The target is a nuclear transport factor 2 family protein from Hyphomicrobiales.

Target sequence: MMDFWKTEERLWREGAPAYEELMTGDCIMVFGPVGILERDRIAESIRAAPRWSSVEMSDQIVREHGGKVVILAYRARAEREGGGAYDACCTSTYIREGDVWRIAHHQQSPV

Starting minibinder sequence: RREFSEAELKRRLRELIDILIEHDPDGKKYEKDLKNIDSMSREEVEEVLREVFGFFVQLFMMKPKDEELKEAIRELREIQ

Modelled complex:
């Protein structure tokens, strides 16, 4: 439970190294203005983008299925140093690959 | 052969960096590229365009009604 929320925070704050460590080989993500991204596009986009300086997650829900799939849902408020904020409702899907959990899907719905 | 000449890519990059700095103080990291743009290789220009694209996407996520940011993203997608 707590490890998945720490993992989500790493993805928001650390950027490309965390994504490269944590994504499945076939990961997909959906972001409002850019649409659907596959793994190589995800890593490229995140590597280029500035880092979020903070993220606050709330309204967190966890659903576990068969010990092999975990779905997260939550509200995020992310901020940049120097101002500006981004609000979204998010989902993430983690799958277990052997003894390791990896993110297979993430979607942000801006609010 | 690409759709855009190297000279056109440099002109577009210069304009995009100027817009970026107006929207995001962290865009000032590219002021060195503005000063040296004429000497940059095509590959260097394309790399900076990819980085600038990431900035504009994030800015548009924070300001989704901003038409200048939307247009910047559209232009960057054409180049890519």
């Amino acid at each position: 439970m707590m490890d998945f929320w720490k993992t989500e925070e790493r993805l928001w704050r650390e950027g490309a190294p965390a994504y490269e460590e944590l994504m499945t080989g076939d990961c997909i993500m959906v972001f409002g203005p850019v649409g659907i991204l596959e793994r190589d596009r995800i890593a490229e986009s995140i590597r280029a983008a500035p880092r979020w300086s903070s993220v606050e997650m709330s309204d967190q829900i966890v659903r576990e299925h068969g010990g092999k799939v975990v779905i997260l849902a939550y509200r995020a408020r992310a901020e940049r140093e120097g101002g500006g904020a981004y609000d979204a409702c998010c989902t993430s899907t983690y799958i277990r690959e052997g003894d390791v959990w990896r993110i297979a899907h993430h979607q942000q719905s801006p609010v | 052969r690409r759709e855009f000449s190297e000279a056109e890519l440099k002109r577009r990059l210069r304009e995009l960096i100027d817009i970026l700095i107006e929207h995001d103080p962290d865009g000032k990291k590219y002021e060195k590229d503005l000063k040296n743009i004429d000497s940059m290789s095509r590959e260097e220009v394309e790399e900076v365009l990819r980085e600038v694209f990431g900035f504009f996407v994030q800015l548009f996520m924070m300001k989704p009604k901003d038409e200048e940011l939307k247009e910047a993203i559209r232009e960057l997608r054409e180049i890519q």

All structures and binding outcomes here are computational predictions, and none has been measured.

The first step, M62->Y in the binder's third helix, is predicted to impair binding. The methionine lies against target W52, R80, G84 and A85, whereas the tyrosine variant has no reliable bound model. A flexible chain may fit this surface better than a rigid ring. The starting design remains the template, the best design so far, on which each step builds.

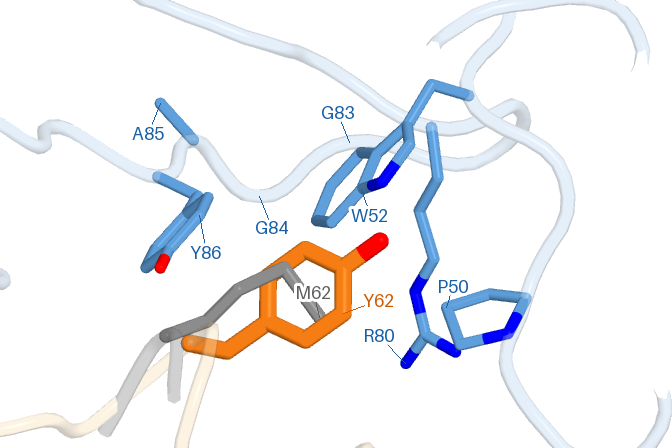
M62->Y near target W52, R80, G84 and Y86, with the old side chain gray, the new one orange and target residues blue. Here and below, any dashes link polar atoms that lie close in one sampled model; some don't hold up in repeat predictions, and the text doesn't count them.

G54->L, in the same helix, is expected to hurt. The glycine just grazes target A49 and P50, and with leucine the binder cannot be placed confidently. There may be too little room here for a large side chain, so glycine stays.

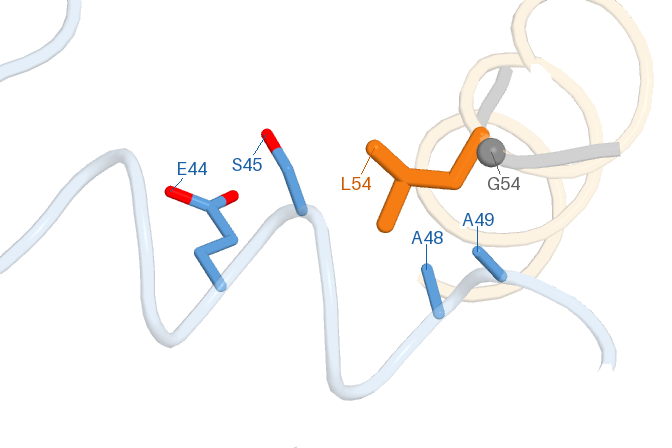
G54->L, laid onto the earlier design's pose, beside target E44, S45, A48 and A49.

With F60->W, binding is predicted to suffer. Binder F60 rests on target P33, a loop proline. Tryptophan offers more nonpolar surface but leaves the binding mode uncertain, perhaps because it is too bulky. The template is unchanged.

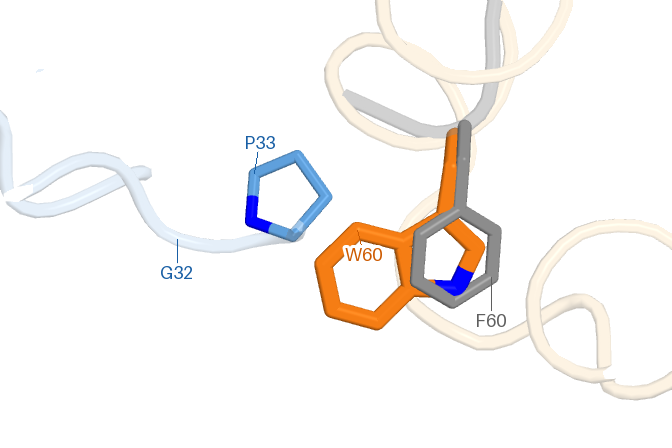
F60->W beside target G32 and P33.

The double replacement L59->F/F60->E is also expected to hurt and is dropped. Binder L59 only brushes target R80, while F60 covers target P33. No dependable complex emerges. A carboxylate is a poor partner for a proline ring, but either replacement could be responsible.

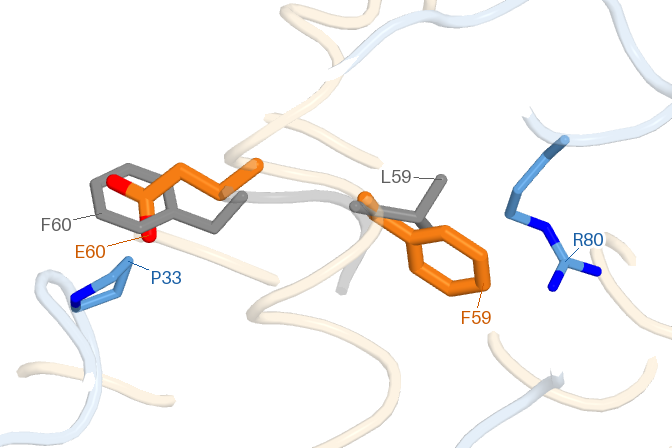
L59->F/F60->E with target P33 and R80.

M61->Y is predicted to impair binding. The methionine reaches both target P33 and Y86, and the tyrosine variant finds no convincing placement. A stiff ring with a polar tip may be unable to follow the same path, and methionine is retained.

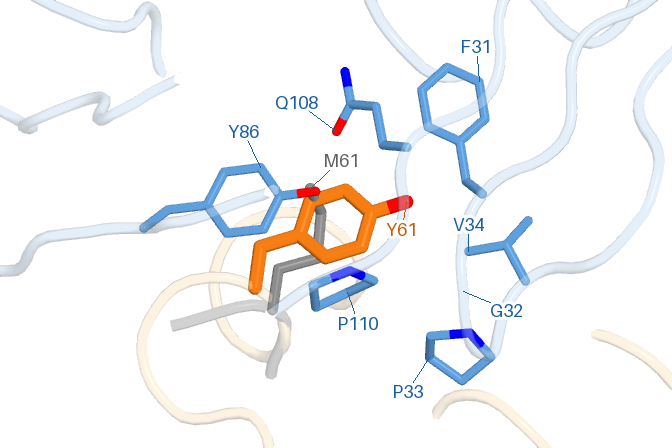
M61->Y among target F31, P33, V34, Y86, Q108 and P110.

In the binder's fourth helix, I73->F is predicted to improve binding. Isoleucine makes no consistent contact with the target, but the longer phenylalanine reaches target V34. Binder M61 also gains contacts with target F31 and V34, and binder F53 with target R41. The ring seems to complete a nonpolar cluster around the valine. This variant becomes the template.

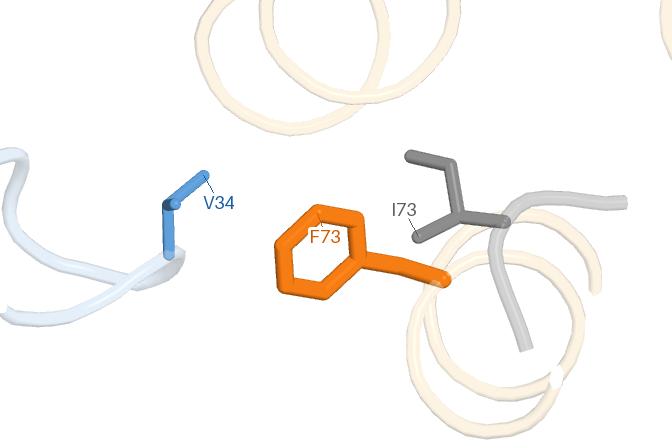
I73->F beside target V34.

D24->G/F73->Y is expected to hurt badly. In the template, binder D24 forms a salt bridge with target R80 and F73 sits on target V34, while the variant has no trustworthy bound arrangement. Removing the charge could be costly, as could adding a hydroxyl near a nonpolar patch. Neither replacement is kept.

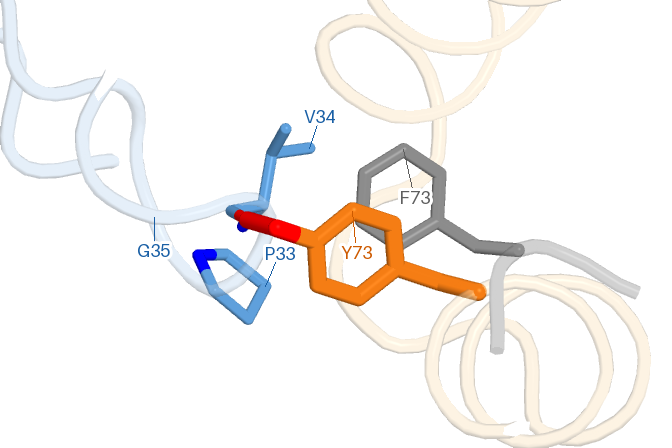
F73->Y near target P33, V34 and G35.

For E51->R/M62->F, the prediction is a large loss in binding. Binder E51 lies against target A48, and M62 against target W52, R80, G84 and Y86. The new contacts cannot be modelled reliably. The result echoes the earlier ring at position 62, although the charge reversal may contribute too. The template stands.

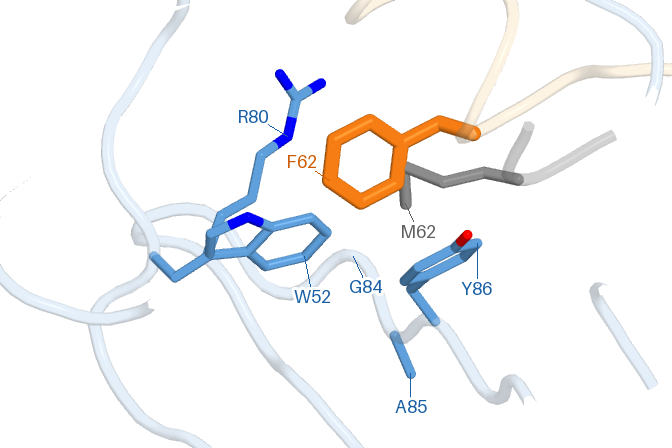
M62->F near target W52, R80, G84, A85 and Y86.

Replacing both methionines, M61->S/M62->F, is predicted to impair binding severely. Binder M61 now nestles among target F31, P33, V34, Y86, Q108 and P110, a space serine is too short to fill. The variant yields no credible complex and is set aside, though the serine's effect cannot be separated from the phenylalanine's.

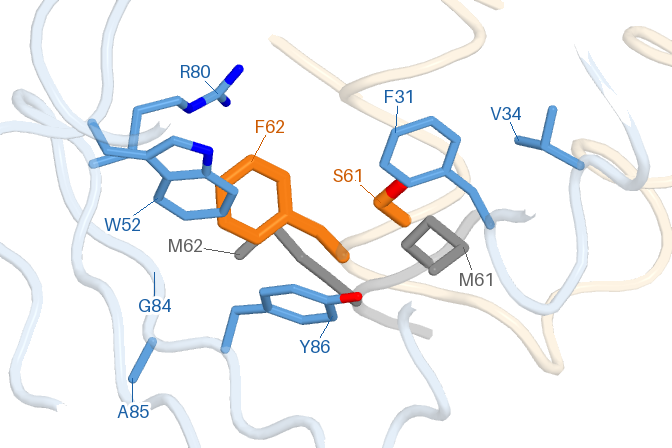
M61->S/M62->F with target F31, V34, W52, R80 and Y86.

The next step, F60->L, is expected to help. Leucine lies on target P33 just as phenylalanine does, so the contacts alone do not explain the gain. Together with the tryptophan result, it suggests that this position suits a nonpolar side chain of moderate size. L60 joins the template.

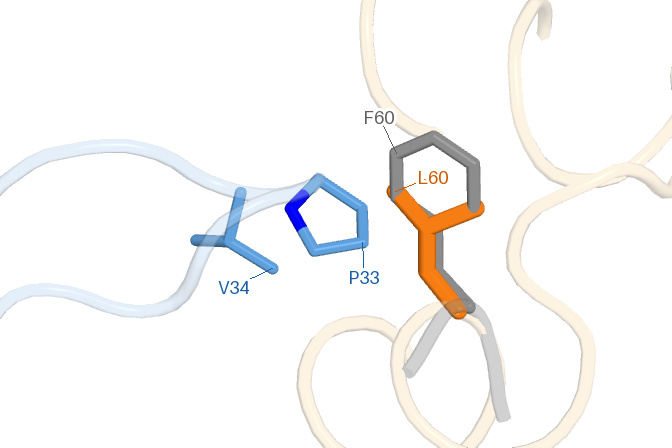
F60->L beside target P33 and V34.

F55->I is predicted to impair binding. Phenylalanine presses on target P50, whereas isoleucine only skims target A48, A49 and P50, and binder Q58 loses its contact with target A49. The shorter, branched side chain probably cannot cover this loop as a flat ring does. F55 stays.

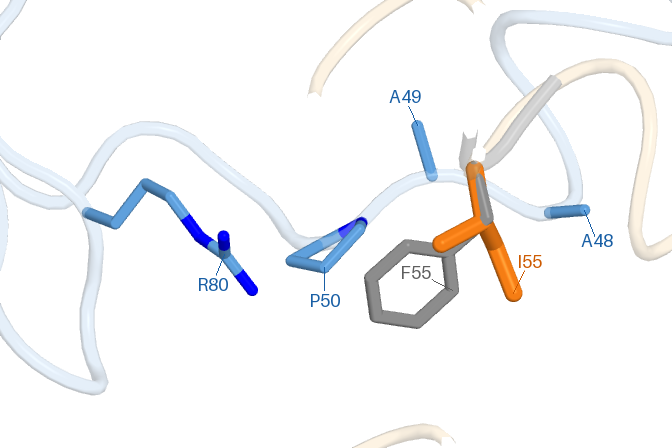
F55->I near target A48, A49, P50 and R80.

Y30->D/M62->R is expected to hurt greatly. Binder position 30, in the second helix, loses its faint contact with target A48, and the new R62 brings a positive charge close to target R80. The binder shifts. Its D24 and D26 both lose their salt bridges to target R80, and its F55 moves from target P50 to A48, while its R77 gains a hydrogen bond to the backbone of target I36. Repulsion between arginines is a plausible cause, though it is not tested alone. The pair is discarded.

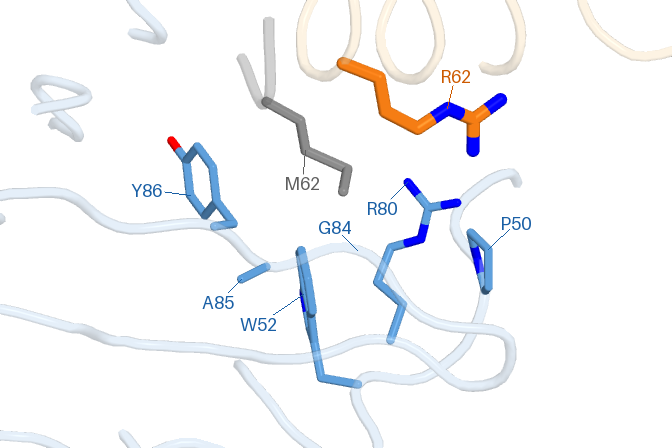
M62->R near target W52, R80 and Y86.

With E51->Q/Q80->T, binding is predicted to improve. Glutamine at binder position 51 touches target A48 more lightly than glutamate does. At the binder's C-terminus, Q80 scarcely meets target R41, but T80 hydrogen-bonds to it through its own backbone. Binder K29 also gains a hydrogen bond to the backbone of target A48. These bonds may account for the gain, and both replacements enter the template without separate credit.

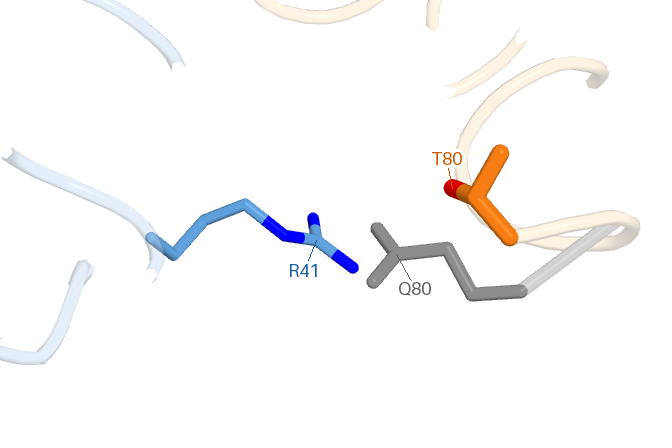
Q80->T beside target R41.

G27->Q, in the second helix, is expected to hurt. Glycine has no stable target contact, and glutamine merely brushes target P50 and R80. Binder Q51 and F55 gain packing on target A48, and binder F53 on target S45. However, binder D26 loses its salt bridge to target R80, and binder K29 its hydrogen bond to target A48. The added side chain may disturb its neighbours, so glycine remains.

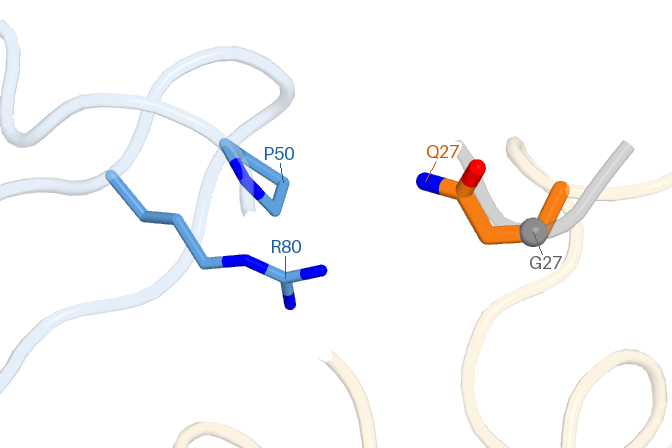
G27->Q near target P50 and R80.

D26->L/Q51->E is predicted to leave binding about the same. Binder position 26 trades its salt bridge with target R80 for packing on target P50, and the restored E51 settles against target A48. Binder Q58 and M62 gain packing on target P50 and R80 respectively, while the hydrogen bond from binder K29 disappears. Gains and losses may cancel, and the template does not change.

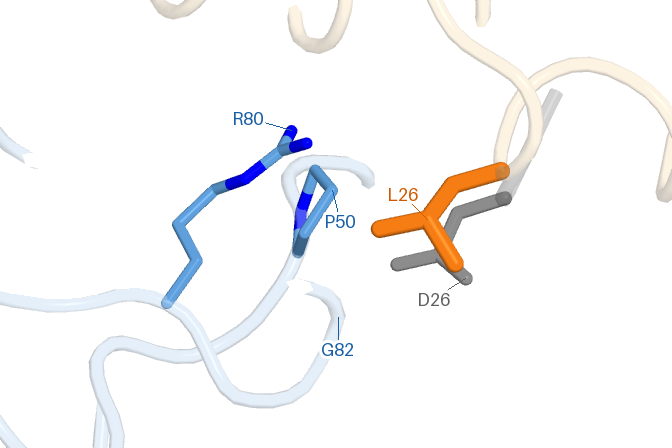
D26->L near target P50, R80 and G82.

D26->I/R77->W is predicted to improve binding. Isoleucine gives up the salt bridge to target R80 and lies against target G82. In the fourth helix, R77 hydrogen-bonds to the backbone of target V34, whereas W77 packs on target L37 and R41 and bonds to that arginine through its own backbone. Target R47 gains a salt bridge with binder E47, although it also lies against the like-charged binder R50. Binder K29, F53 and Q58 lose contacts with target A48, L37 and A49 respectively. The broad tryptophan ring plausibly suits the leucine and the arginine's long stem, but its share of the gain is unknown. Both replacements are kept.

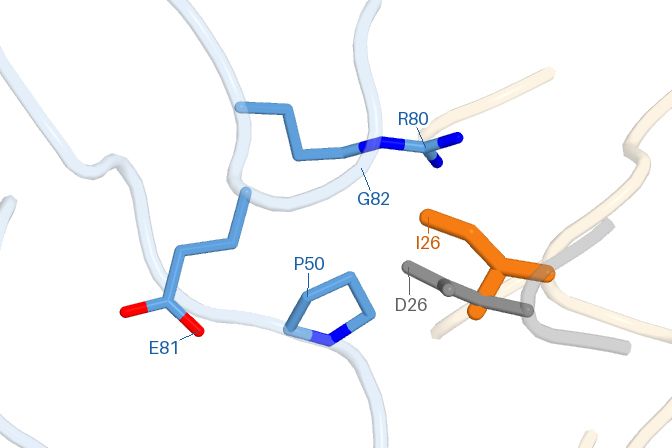
D26->I near target P50, R80, E81 and G82.

This variant is the best overall. It carries D26->I/E51->Q/F60->L/I73->F/R77->W/Q80->T, has a confidently modelled interface and is predicted to bind far better than the starting design.

Final sequence: RREFSEAELKRRLRELIDILIEHDPIGKKYEKDLKNIDSMSREEVEEVLRQVFGFFVQLLMMKPKDEELKEAFRELWEIT

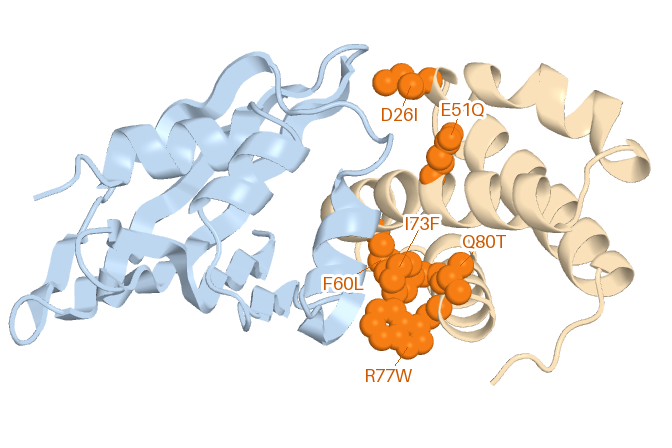
The final complex, with the target pale blue, the binder pale orange and side chains that differ from the start as orange spheres.

Against this target, the predictions favor nonpolar cover for its P33 and V34, supplied by binder V57, L60, M61 and F73. Leucine is preferred to a ring at binder position 60, and flexible methionines suit 61 and 62, on the surface around target Y86. Aromatic side chains are favored at binder 55, over target P50, and at 73, over target V34. The best design also sets F53 and W77 against target R41, with a hydrogen bond from T80.

Target R80 is met by a salt bridge from binder D24 and a hydrogen bond from binder Q58, while the second salt bridge, from position 26, appears dispensable. The predictions argue against tyrosine at binder 61 or 62, against leucine or glutamine in place of the glycines at 54 and 27 respectively and, more tentatively, against a positive charge facing target R80.